Side-chain changes in a nanobody modelled against a PemK/MazF family toxin

A binder at this site has to cover greasy and aromatic side chains while also satisfying the polar groups among them, which give up water when buried. The surface is assembled from helix, strand and loop, and belongs to a type II toxin-antitoxin system PemK/MazF family toxin from Synergistes jonesii. All structures and effects described here come from computed comparisons of predicted interfaces, and none is measured.

Target sequence: MSPGDVCFGYFLQEEGEFFDKRPFLVLIAEPERVFAAKITTSPIRAYWGVRLNAGKQALSDGALQKESFINLSRVQWVRRSDIIRKIGTLKEDIYQSVLEKYKGL

Starting nanobody sequence: EVQLVESGGGLVQAGGSLRLSCAASGSILSNSINRWYRQAPGKQRELVASIKPGGLTFYVDSVKGRFTISRDNAENTLYLQMNSLKPEDTAVYYCWDRPMTEDGPEYWGQGTQVTVSS

The two are predicted to dock like this:
Amino acid sequence: MSPGDVCFGYFLQEEGEFFDKRPFLVLIAEPERVFAAKITTSPIRAYWGVRLNAGKQALSDGALQKESFINLSRVQWVRRSDIIRKIGTLKEDIYQSVLEKYKGL
Amino acid sequence: EVQLVESGGGLVQAGGSLRLSCAASGSILSNSINRWYRQAPGKQRELVASIKPGGLTFYVDSVKGRFTISRDNAENTLYLQMNSLKPEDTAVYYCWDRPMTEDGPEYWGQGTQVTVSS
Repeated sequence: MSPGDVCFGYFLQEEGEFFDKRPFLVLIAEPERVFAAKITTSPIRAYWGVRLNAGKQALSDGALQKESFINLSRVQWVRRSDIIRKIGTLKEDIYQSVLEKYKGL
Repeated sequence: EVQLVESGGGLVQAGGSLRLSCAASGSILSNSINRWYRQAPGKQRELVASIKPGGLTFYVDSVKGRFTISRDNAENTLYLQMNSLKPEDTAVYYCWDRPMTEDGPEYWGQGTQVTVSS
């Protein structure tokens, strides 16, 4: 799994007490883990959120079933063993925009 | 309520080192965006360094290679290691915290004086 990949896997809920299976964006990749941002279908405040169109518009590989939002306020390290599958990959310009937004926070 | 208490400032000769600390209560720094700012006499407060979840850091060009921002999650403390200090680093240094929540307010410490003599 590489930076810009959209994955499905185990991601801690906001309370940090249990995992939920959900999509997330890989921001940073390390040998044993990835740093990831939650993806949801609920709108997120523009300060924290990045909207992704449904279908293939945001992805260079794969497709989203619904309009989705990257929530940059909900980030965590995810073990590679907790990644179930890759859904697709963000287009390079979109990924770089998201990464730069996170860096500028 | 979040409180930030800086310490570690003082007088040091050029070329010396200082380590600033910022102890936080009411906020968990590992879930926050944290920064050090500084303000020299007669100048606007300026960003010095930042750190955010994922270990991403930023430094203003004038301190790159000399200053290191870090934090200790167990002690809930933000640090600024300042090496190779120069007289132009003389300023009041401020700790800054912004919890990563939808309401996202920012918090400031009261500052600690750093004076670098030539």

Residues are numbered sequentially along each chain, without an antibody numbering scheme. Each trial alters the best design so far, called the template, and is compared with it.

Trial 1 makes Asp103Phe in the binder's CDR3, where the aspartate only grazes target Arg45. Association is predicted to be disfavored relative to the template, which is kept. The variant has no reliable pose, and so faint an original contact does not explain the loss.

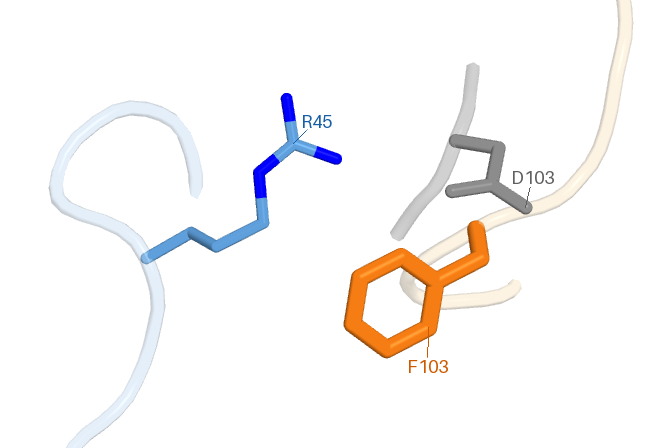
Asp103Phe beside target Arg45, with the old side chain gray, the new one orange and target residues blue. These views use one predicted model apiece and draw its polar contacts as dashes; the text follows the consensus of the predictions, so the two can differ.

Trial 2 combines Thr101Val and Glu102Arg in CDR3, whose backbone hydrogen-bonds to target Trp48 and Arg45, respectively. The modelled hold becomes far looser, and no dependable pose emerges. A positive charge near target Arg45 may be repelled, though the two changes cannot be separated.

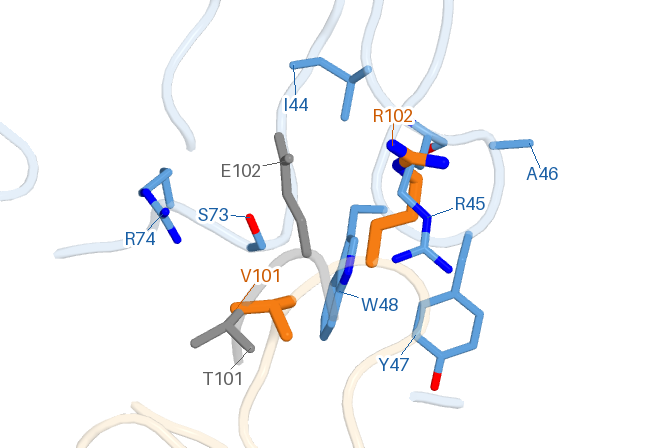
Thr101Val and Glu102Arg, laid onto the earlier pose, near target Arg45, Tyr47 and Trp48.

Trial 3 pairs Pro53Ile in CDR2 with Pro99Asn in CDR3. Binder Pro53 rests on target Phe35 and Val75 and hydrogen-bonds through its backbone to target Tyr102, while Pro99 has no lasting contact. The variant is predicted to be a much weaker binder and cannot be placed reliably. Removing both prolines may leave the loops less well organized.

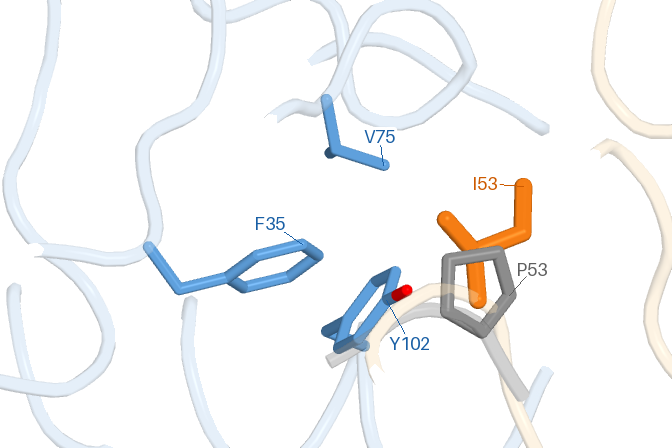
Pro53Ile, laid onto the earlier pose, with target Phe35, Val75 and Tyr102.

Trial 4 makes Gly54Asn and Leu56Arg in CDR2. The glycine brushes target Ile28, Phe35 and Trp77, and the leucine lies against target Ile28 and Tyr102. Computed recognition is far poorer, with no settled pose. Both new side chains are polar and probably suit this hydrophobic patch badly.

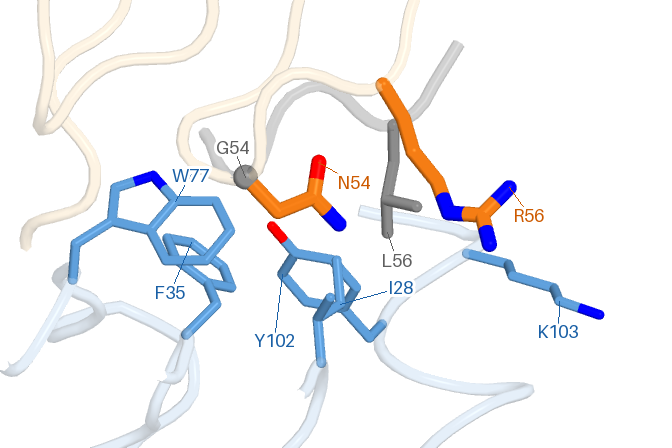
Gly54Asn and Leu56Arg near target Ile28, Phe35, Trp77 and Tyr102.

Trial 5 joins Ile33Val in CDR1 to Leu56Met. The isoleucine contacts target Trp48 and Leu105, and the leucine target Ile28 and Tyr102. Predicted affinity falls sharply, and the pose is uncertain. Both replacements are hydrophobic, so shape may matter as well as greasiness at one or both positions.

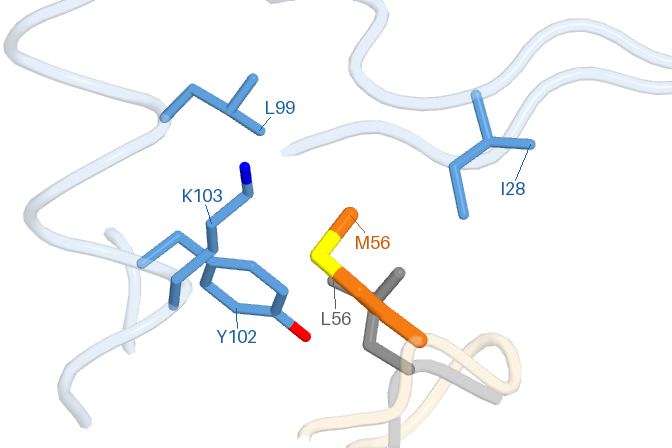
Leu56Met among target Ile28, Leu99, Tyr102 and Lys103.

Trial 6 makes Arg98Met and Glu102Tyr in CDR3. The arginine leans on and hydrogen-bonds to target Tyr47, and the glutamate's backbone bonds to target Arg45. This binder is expected to stick far worse than the template, and no trustworthy pose is found. Methionine cannot donate arginine's hydrogen bond, and the acid near target Arg45 is also gone, so either change could be responsible.

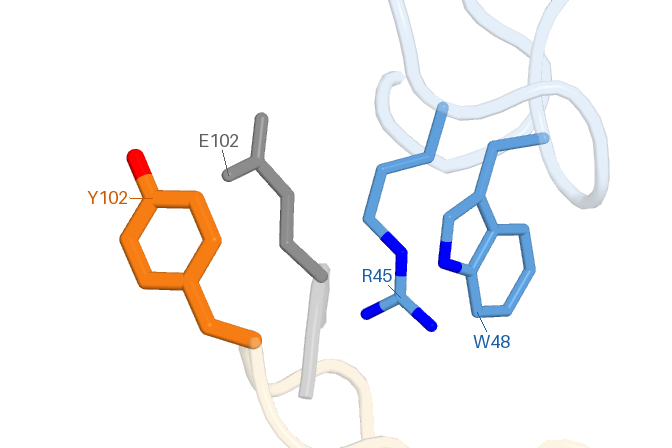
Glu102Tyr, laid onto the earlier pose, near target Arg45 and Trp48.

Trial 7 couples Gly54Glu with Arg98Tyr, replacing the glycine that skims target Ile28, Phe35 and Trp77 and the arginine bonded to target Tyr47. Association is strongly disfavored in the prediction, and the placement is unresolved. An acid against a hydrophobic patch and a rigid ring in place of a flexible cation are both plausible costs.

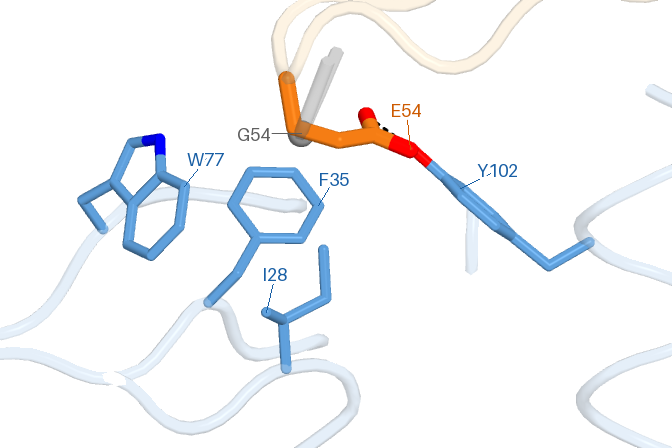
Gly54Glu near target Ile28, Phe35, Trp77 and Tyr102.

Trial 8 makes Arg98Lys alone, again replacing the residue that touches and hydrogen-bonds to target Tyr47. The predicted hold tightens, and this variant becomes the template. The lysine lacks the hydrogen bond in this model but lies against both target Tyr47 and Trp48, and the backbone of binder Glu102 gains a bond to target Trp48. A slimmer side chain with the same charge may let CDR3 settle better against these rings.

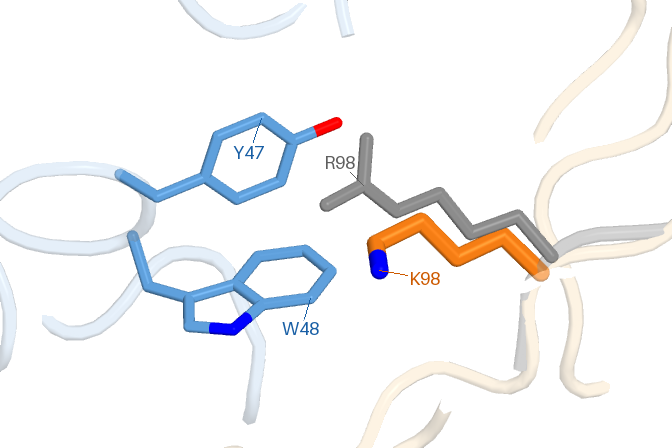
Arg98Lys beside target Tyr47 and Trp48.

Trial 9 makes Thr101Met and Glu102Val, at two residues whose backbones now hydrogen-bond to target Trp48. The variant is computed to be a far weaker binder and has no reliable pose. Side chains influence backbone shape, so either change might disturb these bonds, and the loop also loses its charge at position 102.

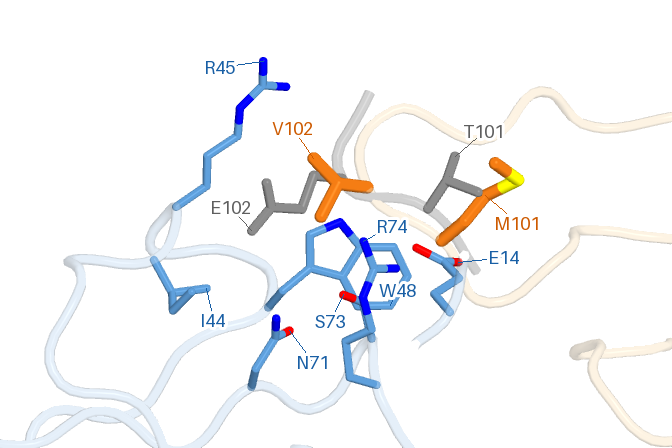
Thr101Met and Glu102Val near target Arg45, Trp48 and Ser73.

Trial 10 combines Ser32Asn in CDR1 with Lys52His in CDR2. The serine has no stable contact, whereas the lysine touches target Tyr102, Lys103 and Leu105 and hydrogen-bonds to the backbone of target Lys103. Predicted recognition improves, and both changes are carried forward.

Binder Asn32 remains out of steady contact, while His52 rests on target Tyr102 and Lys103 and bonds to the backbone of both. The pose shifts, so that binder Arg35 bonds to the backbone of target Lys103 and binder Phe58 meets target Tyr102 and Lys103. Binder Ile33 and Lys98 leave target Trp48, and binder Pro53 leaves target Phe35. A compact hydrogen-bonding ring may suit this helix end, although the histidine is not tested alone.

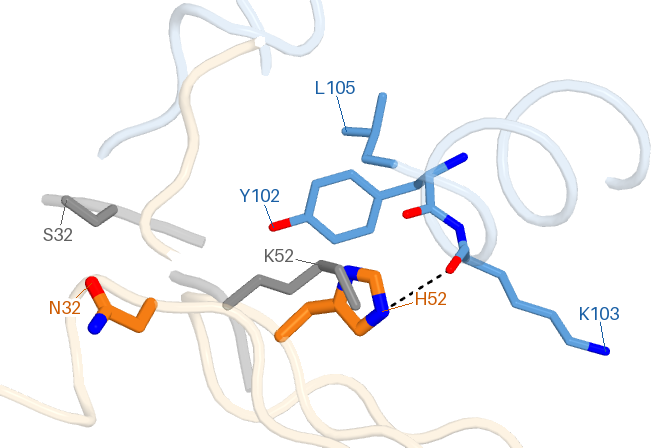
Lys52His and Ser32Asn, with target Tyr102, Lys103 and Leu105.

Trial 11 makes Leu56Thr and Thr101Met. The leucine sits on target Ile28 and Tyr102, and the threonine now only skims target Trp48. Modelled affinity drops steeply, and the template stands. Binder Thr56 scarcely reaches the leucine's partners, Met101 is as marginal as its predecessor, and Met100 loses contact with target Leu105. Thinner hydrophobic packing is a likely cause.

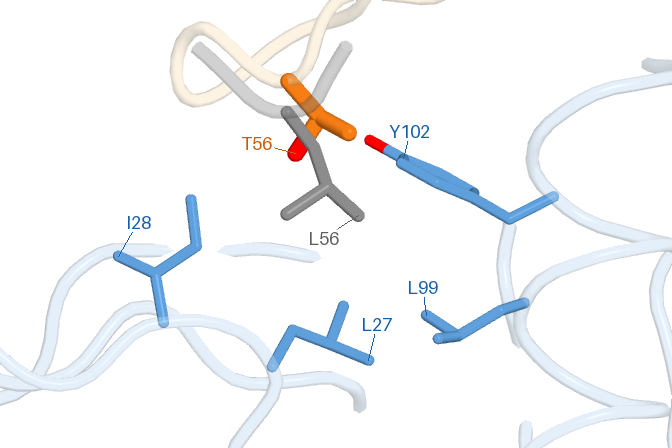
Leu56Thr near target Ile28, Leu99 and Tyr102.

Trial 12 makes Ser50Thr and Gly54Tyr in CDR2. The serine has no persistent contact, and the glycine just touches target Ile28, Phe35 and Trp77. The binder is predicted to stick worse than the template, so neither change is kept. Binder Thr50 adds no steady contact, but Tyr54 rests on target Phe35 and Val75 and forms a backbone bond to target Trp77, while binder Leu56 gains target Phe35 and Trp77. However, binder Pro53 loses its backbone bond to target Tyr102, suggesting that the extra packing comes at the expense of the loop's seating.

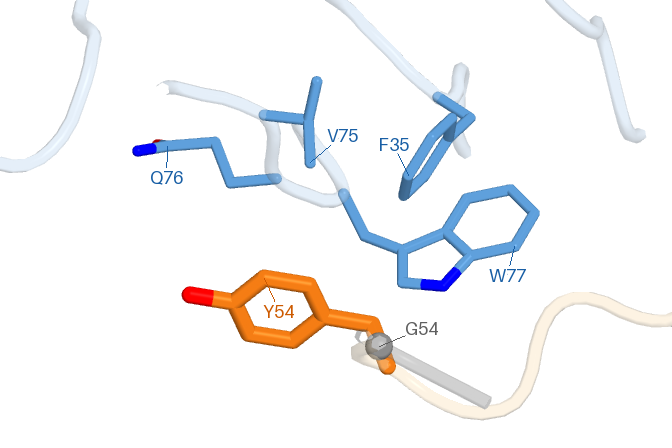
Gly54Tyr with target Phe35, Val75 and Trp77, with the old binder laid onto the new pose.

Trial 13 pairs Pro53Leu with Asp103Phe. The proline's backbone bonds to target Tyr102, and the aspartate has no steady partner. Predicted association is favored over the template, and both changes are adopted. Binder Leu53 keeps the backbone bond and reaches target Val75, Phe103 only brushes target Arg45, and His52 loses its bond to target Lys103. Since Asp103Phe alone fared worse in trial 1, the leucine's packing is the likelier source of the gain, but the different templates leave this unproven.

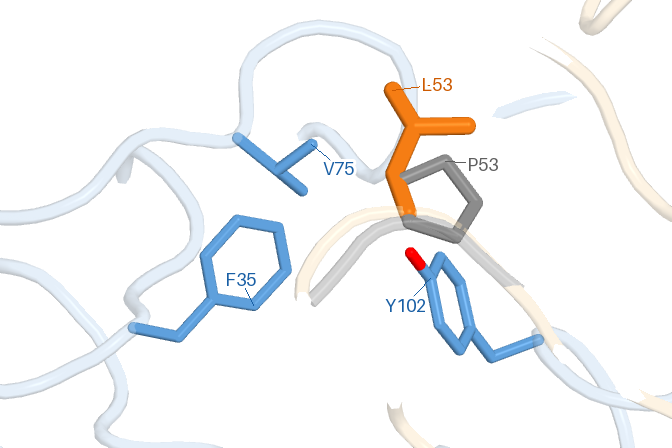
Pro53Leu with target Phe35, Val75 and Tyr102.

Trial 14 makes Glu102Trp alone. The glutamate now forms a salt bridge with target Arg45 and lies against target Tyr47. The computed hold is far looser, with no dependable pose. Loss of the negative charge is the probable reason and fits every replacement tried here, though tryptophan's bulk may add to the cost.

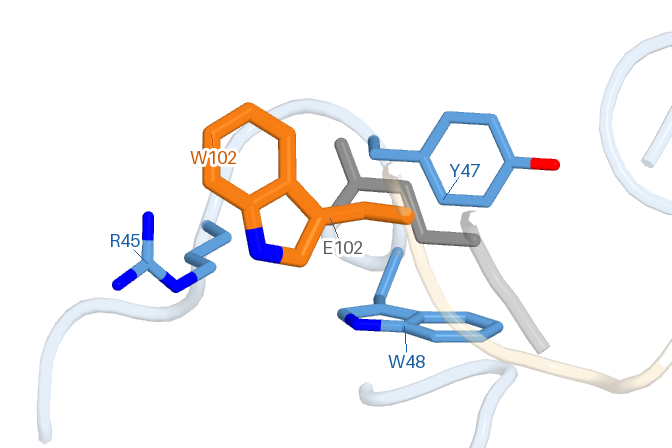
Glu102Trp near target Arg45, Tyr47 and Trp48.

Trial 15 makes Phe58Tyr and Met100Leu. The phenylalanine contacts target Leu99, Tyr102 and Lys103, and the methionine target Trp48 and Tyr102. The variant is predicted to be a much weaker binder and cannot be positioned with confidence. The added hydroxyl or the branched leucine might fit poorly, but the contacts do not say which.

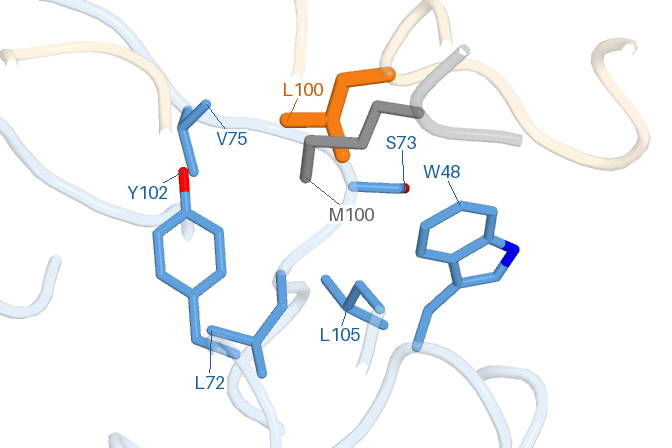
Met100Leu among target Trp48, Leu72, Tyr102 and Leu105.

Trial 16 combines Ile33Thr with Met100Tyr. The isoleucine touches target Leu105, and the methionine lies against target Trp48 and Tyr102. Modelled recognition is better, and the pair enters the template.

Binder Thr33 still touches target Leu105 and now hydrogen-bonds to its backbone. Binder Tyr100 contacts target Trp48, Tyr102 and Leu105 and bonds to the backbone of target Leu72. Binder Arg35 trades a backbone bond to target Leu105 for one to Gly104, binder Leu53 gains target Phe35, and binder Phe58 leaves target Tyr102. Each new residue combines packing with a hydroxyl able to satisfy target backbone, so both may contribute.

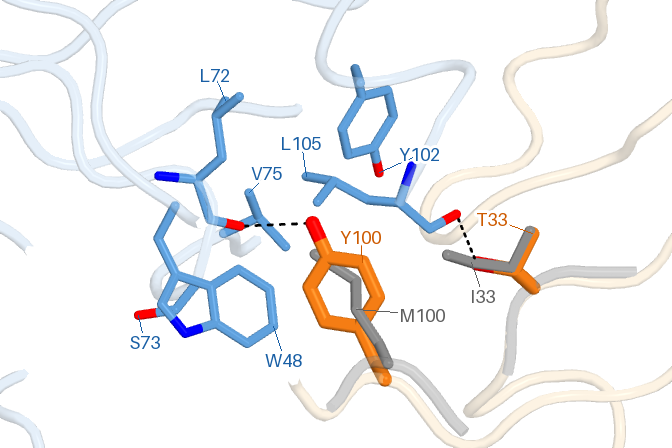
Met100Tyr and Ile33Thr with target Trp48, Leu72, Tyr102 and Leu105.

Trial 17 makes Tyr100Gly, removing the side chain that contacts target Trp48, Tyr102 and Leu105 and bonds to target Leu72. Predicted affinity is far lower, and the tyrosine stays. The glycine holds no steady contact, and binder His52 loses its bond to target Tyr102. Binder Glu102 gains a hydrogen bond to target Trp48 and binder Phe103 settles on target Arg45, without making up the loss. This single change suggests that the tyrosine anchors the interface, though glycine may also loosen the loop.

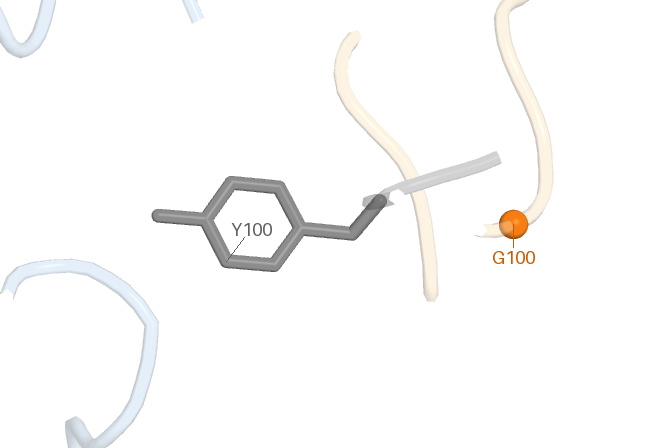
Tyr100Gly, with the old binder laid onto the new pose and no target residue close enough to be drawn.

Trial 18 makes Thr33Leu and Glu102Val. The threonine touches and bonds to target Leu105, and the glutamate pairs with target Arg45 while resting on target Tyr47 and Trp48. This binder is expected to stick far worse, and its pose is unresolved. Neither new side chain can form its predecessor's polar interaction, which probably accounts for the decline.

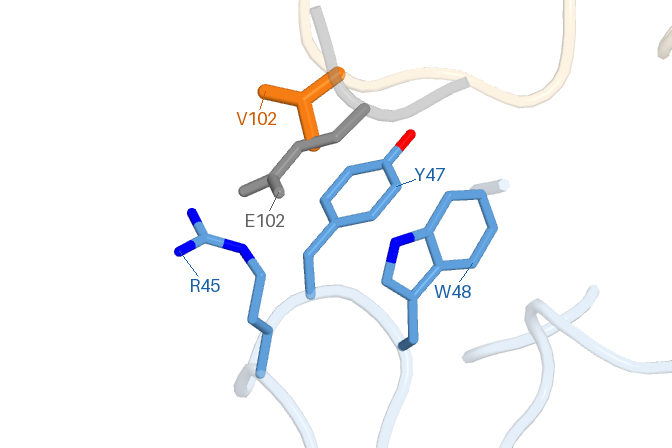
Glu102Val, laid onto the earlier pose, near target Arg45, Tyr47 and Trp48.

Trial 19 makes Thr33Lys and Leu56Ser, replacing the threonine bonded to target Leu105 and the leucine on target Ile28 and Tyr102. Computed association is heavily disfavored, and the template is retained. Binder Lys33 preserves both the bond and the packing, but Ser56 only grazes target Ile28. Binder Arg35 loses its bond to target Gly104, and binder Leu53 leaves target Val75. The missing leucine is a likely cause, although the lysine may disturb its neighbors.

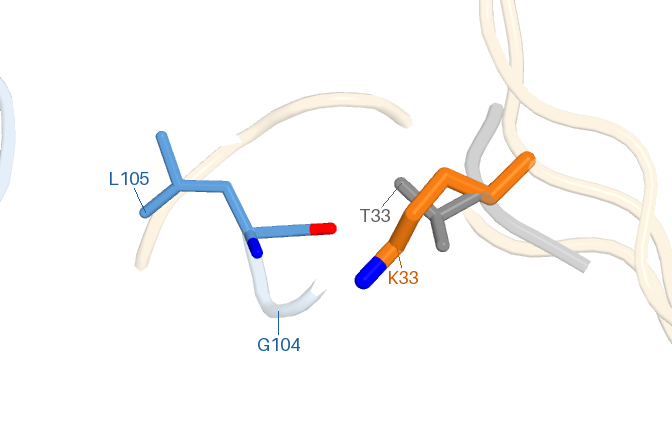
Thr33Lys beside target Gly104 and Leu105.

The best design overall is that of trial 16, carrying Ser32Asn, Ile33Thr, Lys52His, Pro53Leu, Arg98Lys, Met100Tyr and Asp103Phe. It is predicted to bind far better than the starting nanobody, with a confidently modelled interface.

Final nanobody sequence: EVQLVESGGGLVQAGGSLRLSCAASGSILSNNTNRWYRQAPGKQRELVASIHLGGLTFYVDSVKGRFTISRDNAENTLYLQMNSLKPEDTAVYYCWDKPYTEFGPEYWGQGTQVTVSS

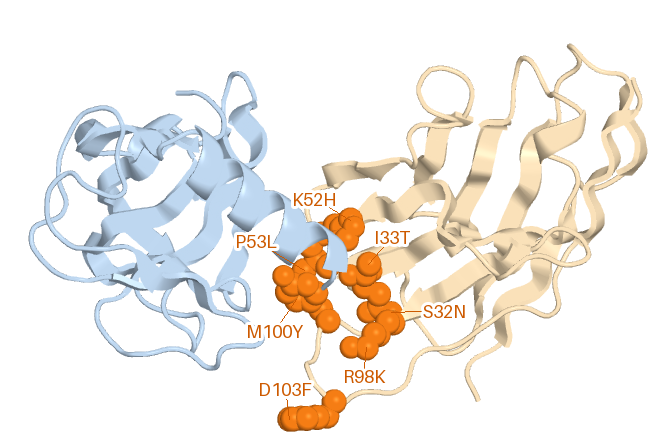
The whole final complex, with the target pale blue, the binder pale orange and the side chains that differ from the start as orange spheres.

The predictions favor a binder that combines hydrophobic packing with hydrogen bonds to the target's backbone. Binder Tyr100 does both, lying against target Trp48, Tyr102 and Leu105 and bonding to target Leu72. The backbone from target Tyr102 to Leu105 calls for hydrogen-bonding side chains, supplied by binder His52, Arg35 and Thr33. Hydrophobic side chains suit the neighboring surface, with binder Leu53 on target Phe35 and Val75, Leu56 on target Ile28 and Tyr102, and Phe58 on target Leu99 and Lys103. The target's loop favors an acid at binder position 102 to pair with its Arg45, and lysine at binder position 98, which in the final model hydrogen-bonds to its Tyr47.

The predictions argue against stripping the side chain from binder position 100 or giving up binder Glu102. Every variant replacing binder Gly54, Leu56 or Thr101 also fares worse, though always with a second change present, so these warnings are less certain. Added packing is not enough by itself, and appears most useful when the surrounding polar contacts are largely preserved.